Student: The target is a STAS domain-containing protein from Azospirillum, possibly just one domain of it, and the binder is a nanobody.

Target sequence: MVDRSNHTTIRFSGSVTFSQVEDAYDRLRDALFGQASVAVDCDQLAETDLGFVQTLIAARVSARRRDVAFSLKQPLAEPLLDVLRRGGFLNDPQHADFWTGGV

Starting nanobody: EVKLVESGGGLVQPGGSLRLSCAASGSISSFFAVGWYRQTPGKQRDLVADIFTPSLTDYGDSVKGRFTISRDNTKNTVYLQMNSLKPEDTAVYYCYGLLLSLREYWGQGTQVTVSS

The predicted pose of the binder on its target:
């Protein structure tokens, strides 16, 4: 019997852009294994781009497939919010609650 | 509307190889994720492999190291190379596409049978 009561937080800091997305996704995917929930903390994120946004969506899809709760610690760092605003992601009803934490 | 059509299934001996193809009628580059699921009768579909745009891959535990997913956007095709096939790999294999909106597209399935 797999015990899925474990919870973990994955932190990203500094620059997470196109050149880091494979490593970022691998960290997130590996964290989903054997967990009841995973939270992402980007409080110290200084630079990011669309590649990381897509990586977060991929991890959300992977978490849903595994019945793992997946969330972003609020409030989001401004570099991430900037990318989301410019890309229109905050207005997409399929993803808006994911980015805003339901608020 | 995009349609997905699988091909390459068939009967193969244990230890053998098959290559599945999935042709898309629209642009495959418009999908956020493309990949393969498989299903045996009476069971839920299981992830085999997929690619999240641009190149993030995921594999089911039972096929990792034996199967390789790839895509060719210029040919609008997703491939699944299946090596070291086992009887447990016998299933209907479905091509799968996911838009960023989370809308799903599925092919009709192709039978793979691994038997002596």
């Amino acid at each position: 019997m797999v015990d899925r009561s474990n919870h973990t937080t994955i932190r990203f800091s500094g620059s997470v852009t196109f050149s880091q997305v494979e490593d970022a996704y691998d960290r997130l995917r590996d964290a989903l294994f054997g967990q009841a929930s995973v939270a992402v903390d980007c409080d110290q994120l200084a630079e990011t781009d669309l590649g990381f946004v897509q990586t977060l969506i991929a991890a959300r899809v992977s978490a849903r497939r595994r019945d793992v709760a997946f969330s972003l610690k609020q409030p989001l760092a401004e570099p991430l919010l900037d990318v989301l605003r410019r890309g229109g992601f905050l207005n997409d009803p399929q993803h808006a609650d994911f980015w805003t934490g339901g608020v | 509307e995009v349609k997905l059509v699988e091909s390459g299934g068939g009967l193969v001996q244990p230890g053998g190889s098959l290559r599945l193809s999935c042709a898309a009628s629209g642009s495959i580059s418009s999908f956020f994720a493309v990949g393969w699921y498989r299903q045996t009768p009476g069971k839920q579909r299981d992830l085999v492999a997929d690619i999240f745009t641009p190149s993030l891959t995921d594999y089911g535990d039972s096929v990792k190291g034996r199967f390789t997913i790839s895509r060719d956007n210029t040919k609008n095709t997703v491939y699944l190379q299946m090596n070291s096939l086992k009887p447990e790999d016998t299933a209907v294999y479905y091509c799968y596409g996911l838009l960023l909106s989370l809308r799903e597209y599925w092919g009709q399935g192709t039978q793979v049978t691994v038997s002596s």

Where is the site?

Tutor: On a mostly helical surface. The structures and binding effects discussed here are inferred by computation, not observed. Numbering is sequential along each chain, without an antibody scheme.

The nanobody's Phe32 in CDR1, Phe52 and Leu56 in CDR2, and Leu98 and Leu100 in CDR3 rest against the target's helices. Its Asp50 and Asp58 form salt bridges with target Arg65 and Arg66, respectively. Each trial mutates the best design so far, called the parent.

Student: What happens with Phe32Leu and Leu100Arg?

Tutor: Predicted affinity is much lower. In the parent, Phe32 touches target Gln54, Ile57 and Ala58, while Leu100 touches target Ile57 and makes a backbone hydrogen bond with His95. The variant cannot be placed reliably. Losing a ring or bringing charge to this largely nonpolar patch could be responsible.

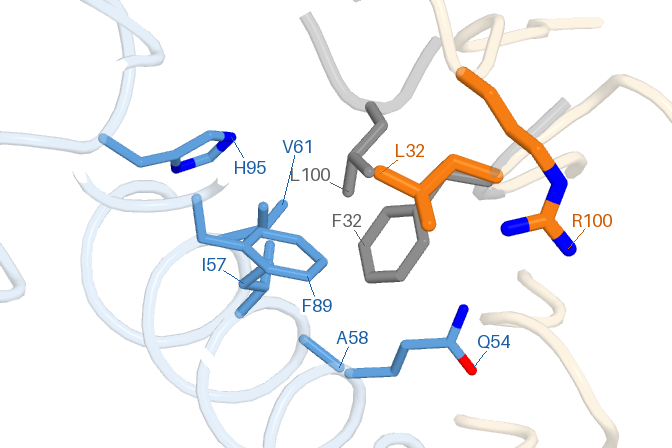
Phe32Leu and Leu100Arg on the parent's pose, with old side chains gray, new ones orange and target residues, including Ile57 and His95, blue. Throughout, dashed lines are the polar contacts of just the one model drawn; the text counts only contacts that most of the models share.

Student: And Phe52Val with Leu56Tyr, in CDR2?

Tutor: That is a far poorer predicted binder. Phe52 lies against target Tyr25, Ala58 and Val61, and Leu56 against target Val21, Glu22, Tyr25 and Thr55. No dependable pose emerges afterward. Shrinking one side chain while enlarging the other may spoil the fit.

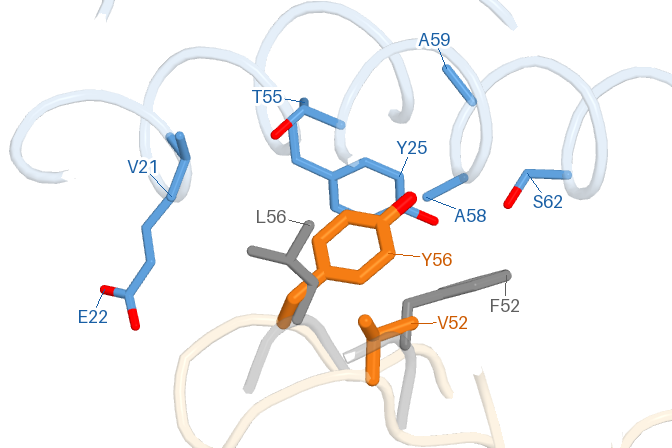
Phe52Val and Leu56Tyr on the parent's pose, with target Val21, Tyr25 and Ala58.

Student: What about Ala33Gly in CDR1?

Tutor: It is predicted to be tolerated, with little change. Neither residue makes lasting contact with the target, which may explain why the methyl group matters little. The parent keeps alanine.

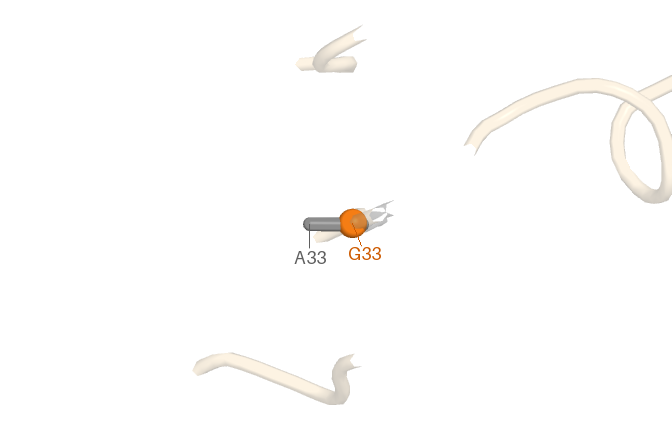
Ala33Gly, with no target residue near enough to draw.

Student: How does Asp58Ser in CDR2 fare?

Tutor: It is predicted to be very damaging. Aspartate pairs with target Arg66, whereas neutral serine cannot form a salt bridge, and the variant's placement is uncertain. The negative charge probably matters here.

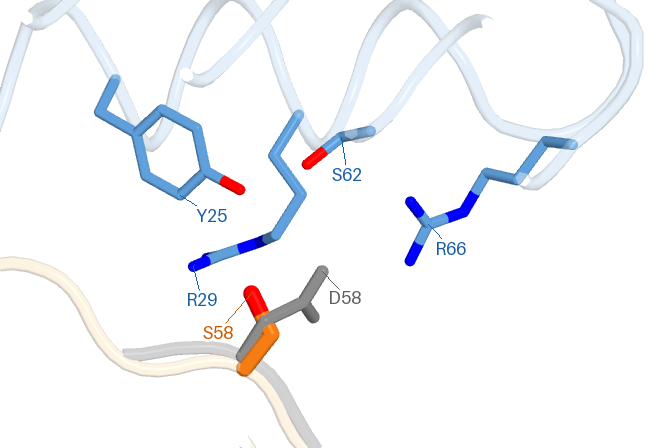
Asp58Ser on the parent's pose, with target Arg29, Ser62 and Arg66.

Student: And Asp50Trp, in the same loop?

Tutor: Predicted affinity is far lower. Asp50 pairs with target Arg65, and the tryptophan variant has no convincing pose. Either the lost charge or the added bulk could explain that.

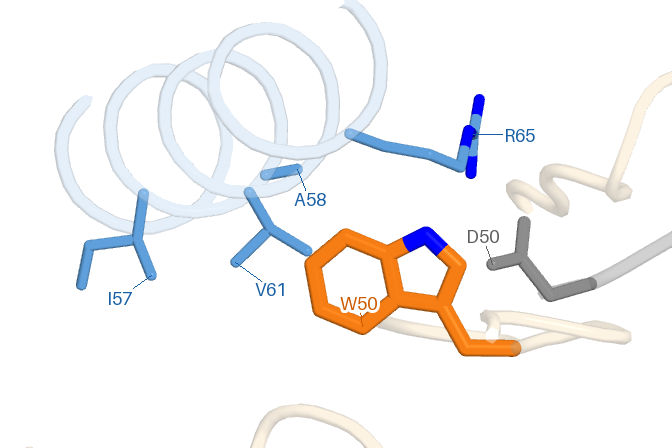
Asp50Trp with target Val61 and Arg65.

Student: What comes of Phe31Leu in CDR1 with Pro54Leu in CDR2?

Tutor: Predicted affinity is higher, and both mutations enter the parent. Position 31 has no persistent target contact either way. Pro54 only grazes target Gln54, whereas Leu54 reaches the nonpolar target residues Phe18, Val21 and Gly51. Binder Tyr37 and Tyr96 also settle against target Arg65, and Asp58 gains a hydrogen bond to target Ser62, although Phe52 leaves target Tyr25. Covering more hydrophobic surface is a plausible cause, but neither mutation is tested alone.

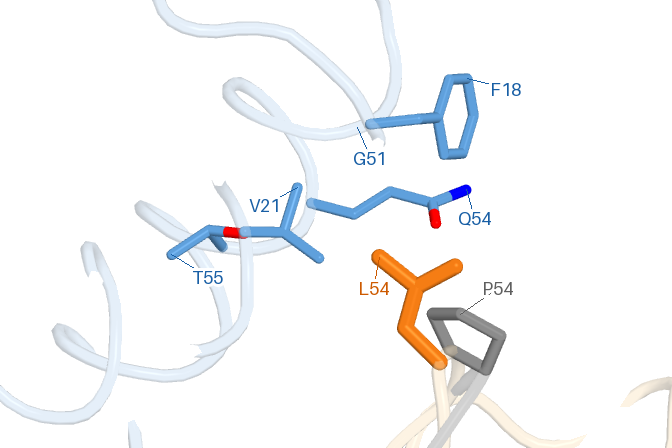
Pro54Leu with target Phe18, Val21 and Gly51.

Student: What about Leu99Arg and Leu100Ile in CDR3?

Tutor: Together they give a much poorer predicted binder. Leu99 has no stable target contact, while Leu100 now meets target Ile57 and Phe89 and keeps its backbone bond to His95. Without a trustworthy pose for the variant, the contacts cannot say whether new charge or altered branching is at fault.

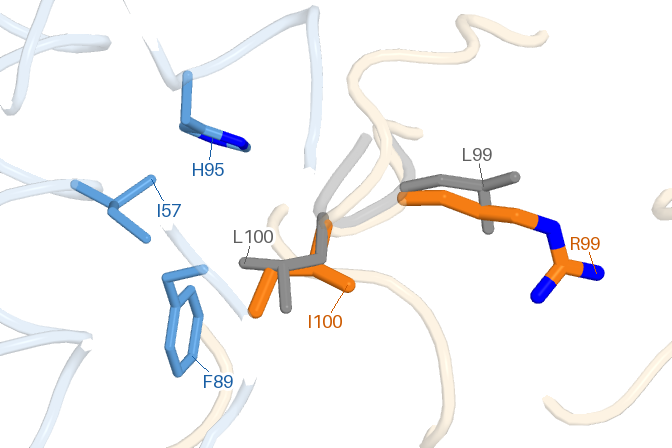
Leu99Arg and Leu100Ile on the parent's pose, with target Ile57, Phe89 and His95.

Student: And Leu98Pro, next door?

Tutor: Expected affinity is much lower. Leucine touches target Val61, and proline keeps no steady contact. Proline also restricts the backbone, so it may distort CDR3.

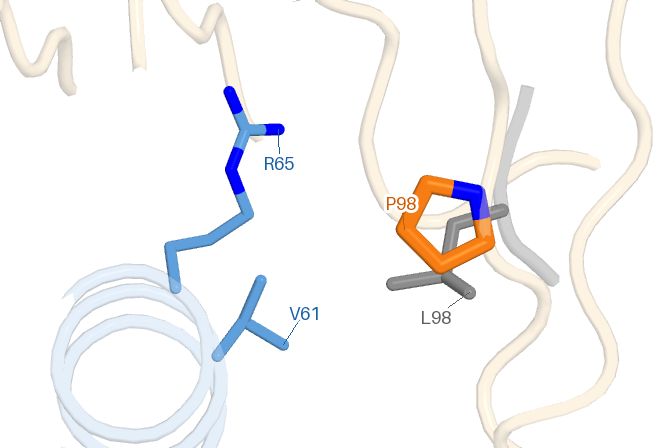
Leu98Pro with target Val61 and Arg65.

Student: What does Thr57Ile do in CDR2?

Tutor: It is predicted to be advantageous and is carried forward. Both residues make a backbone hydrogen bond with target Arg29, and binder Tyr59 gains one with target Arg66. The new side chain adds no contact itself, so it may act by shaping the nearby backbone.

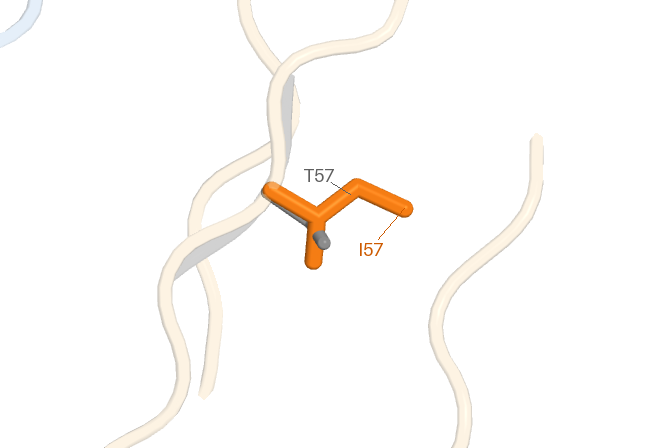
Thr57Ile, with no target residue close enough to show.

Student: How about Phe32Asn with Leu102Pro?

Tutor: The pair is predicted to be severely damaging. Phe32 covers target Ile57 and Ala58, and Leu102 in CDR3 leans on target His95. The variant's position is unresolved. A polar group on a nonpolar patch and a constrained loop are both possible causes.

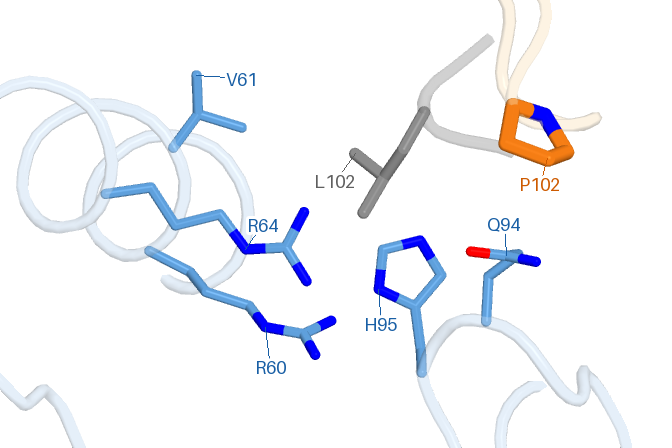
Leu102Pro on the parent's pose, with target Arg64, Gln94 and His95.

Student: And the binder's Ile57Leu?

Tutor: Predicted affinity is lower, so isoleucine stays. The backbone bond to target Arg29 persists, and binder Thr53 even gains contact with target Gln54, so the contacts don't explain it. Perhaps this position prefers a side chain both nonpolar and branched next to the backbone. Threonine and leucine each offer only one of those features.

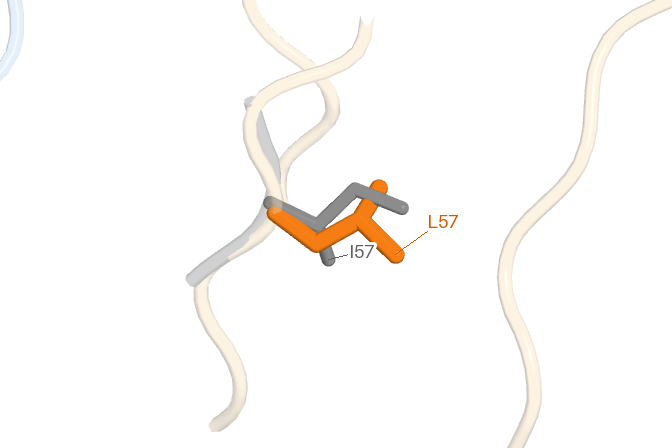
Binder Ile57Leu, with no target residue near enough to draw.

Student: What follows from Phe32Ile with Ser101Thr?

Tutor: A far poorer predicted binder. Ile32 retains target Ile57 but loses Ala58. In CDR3, Ser101 only brushes target Gln94, while Thr101 makes a backbone hydrogen bond with target His95. Meanwhile, Leu56 loses target Thr55, and Asp58 loses target Arg29 and Ser62. A new hydrogen bond apparently need not offset losses across the interface.

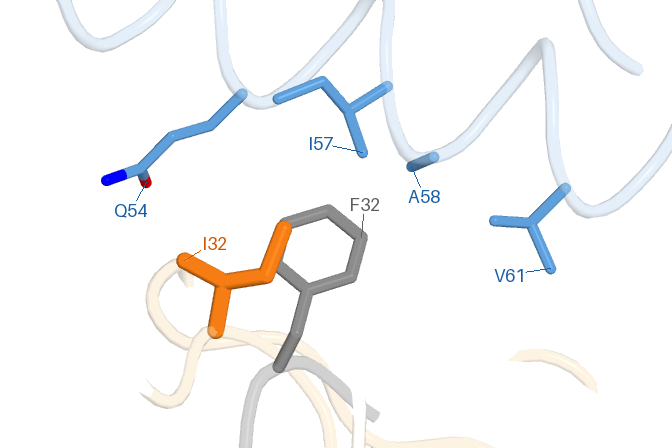
Phe32Ile with target Gln54, Ile57 and Ala58.

Student: And Tyr96Gln, at the base of CDR3?

Tutor: This is a better predicted binder and becomes the parent. Tyrosine both lies against target Arg65 and hydrogen-bonds to it, while glutamine keeps just the hydrogen bond. A smaller, flexible polar partner may suit that arginine, though the contacts alone don't account for the gain.

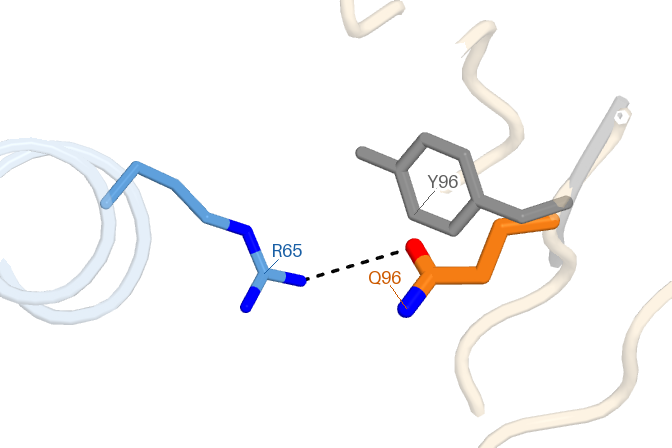
Tyr96Gln with target Arg65.

Student: What does Phe52Asp do?

Tutor: Predicted affinity is much lower. The ring covers target Ala58 and Val61, and with aspartate no reliable complex emerges. Burying a charge against those nonpolar side chains is probably costly.

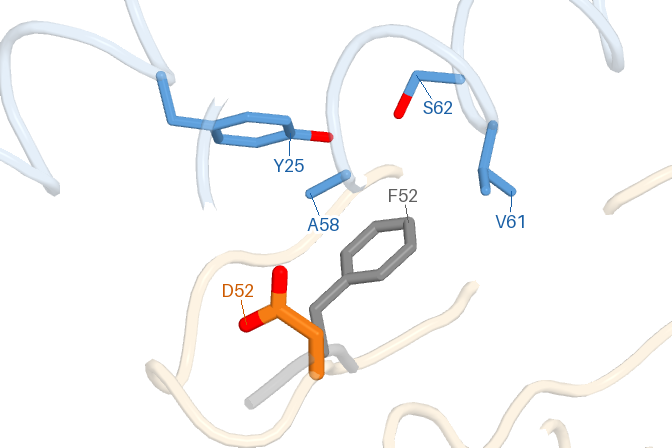
Phe52Asp on the parent's pose, with target Tyr25, Ala58 and Val61.

Student: How does Phe32Leu fare alone?

Tutor: It is predicted to be damaging. Phenylalanine spans target Gln54, Ile57 and Ala58, while leucine reaches only Ile57. Framework Leu47 also loses contact with target Arg65. Hydrophobicity seems insufficient without the ring's breadth.

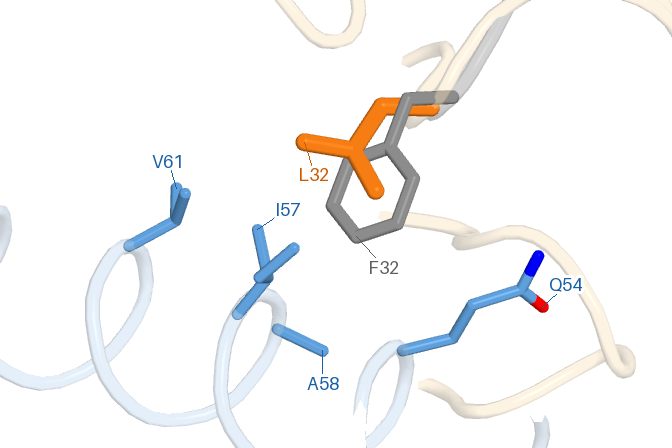
Phe32Leu with target Gln54, Ile57 and Ala58.

Student: What about the binder's Ile57Thr with Leu100Ile?

Tutor: Modelled affinity is far lower. Both positions keep their contacts, 57 with target Arg29 and 100 with target Ile57, Phe89 and His95. Elsewhere, Asp50 regains a salt bridge with target Arg65, but Leu47 loses that arginine, Leu56 loses target Val21, and Tyr59 loses its backbone bond to target Arg66. That bond first appears with Thr57Ile, so the reversal plausibly contributes, but this trial cannot separate the mutations.

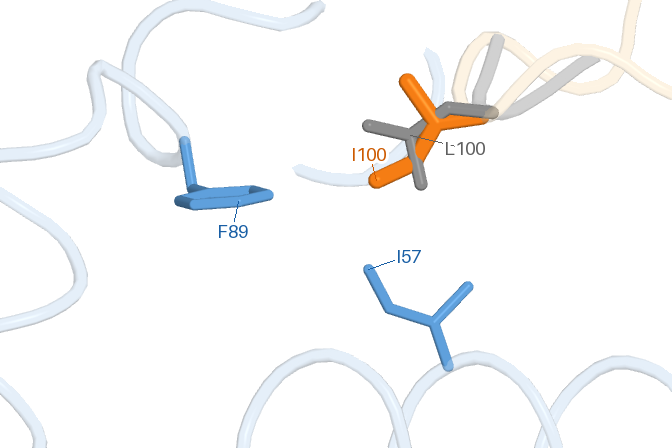
Leu100Ile with target Ile57 and Phe89.

Student: And Phe32Asp?

Tutor: It is predicted to be highly damaging. The ring's contacts with target Gln54, Ile57 and Ala58 vanish, and aspartate makes no lasting replacement. Binder Thr53 gains a hydrogen bond to target Gln54, but binder Ile57 and Asp58 lose target Arg29, and Tyr59 loses target Arg66. A short, charged side chain here seems to unsettle CDR2 as well.

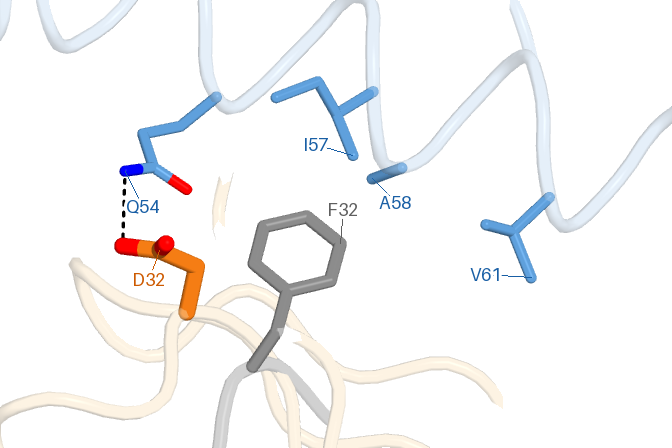
Phe32Asp with target Gln54, Ile57 and Ala58.

Student: Which design is best overall?

Tutor: The one carrying Phe31Leu, Pro54Leu, Thr57Ile and Tyr96Gln. Its predicted affinity is much higher than the starting nanobody's, and its interface is modelled with confidence.

Its sequence: EVKLVESGGGLVQPGGSLRLSCAASGSISSLFAVGWYRQTPGKQRDLVADIFTLSLIDYGDSVKGRFTISRDNTKNTVYLQMNSLKPEDTAVYYCQGLLLSLREYWGQGTQVTVSS

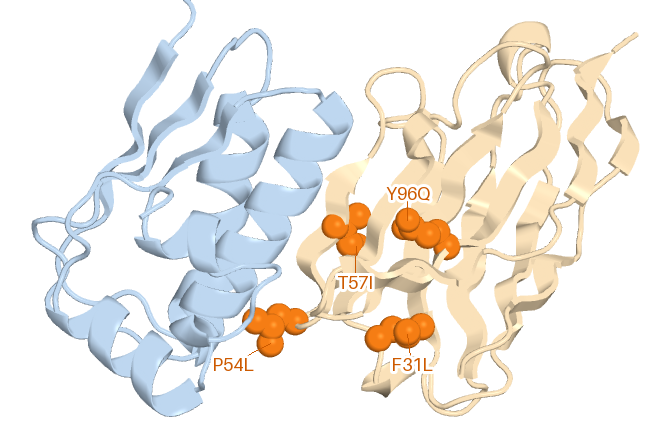
The whole final complex, with the target pale blue, the binder pale orange and side chains that differ from the start as orange spheres.

Student: So what does this target want from a binder?

Tutor: The predictions favor a hydrophobic center, with the rings of binder Phe32 and Phe52 over the target's Ile57, Ala58 and Val61. Leucines at binder positions 54, 56, 98, 100 and 102 extend that cover, from target Phe18 and Val21 to Phe89 and His95, though only Leu98 is tested alone.

Around the target's arginines, they favor polar partners: an acidic Asp58 for Arg66, and hydrogen bonds from Gln96 and Tyr37 for Arg65. Backbone bonds link binder positions 57 and 59 to target Arg29 and Arg66, with isoleucine the best residue tried at 57.

They disfavor smaller or charged replacements for the central rings, serine at binder position 58, tryptophan at 50 and proline at 98. Every pair of mutations that alters Leu100 also has much lower predicted affinity, so leucine is the safer choice there.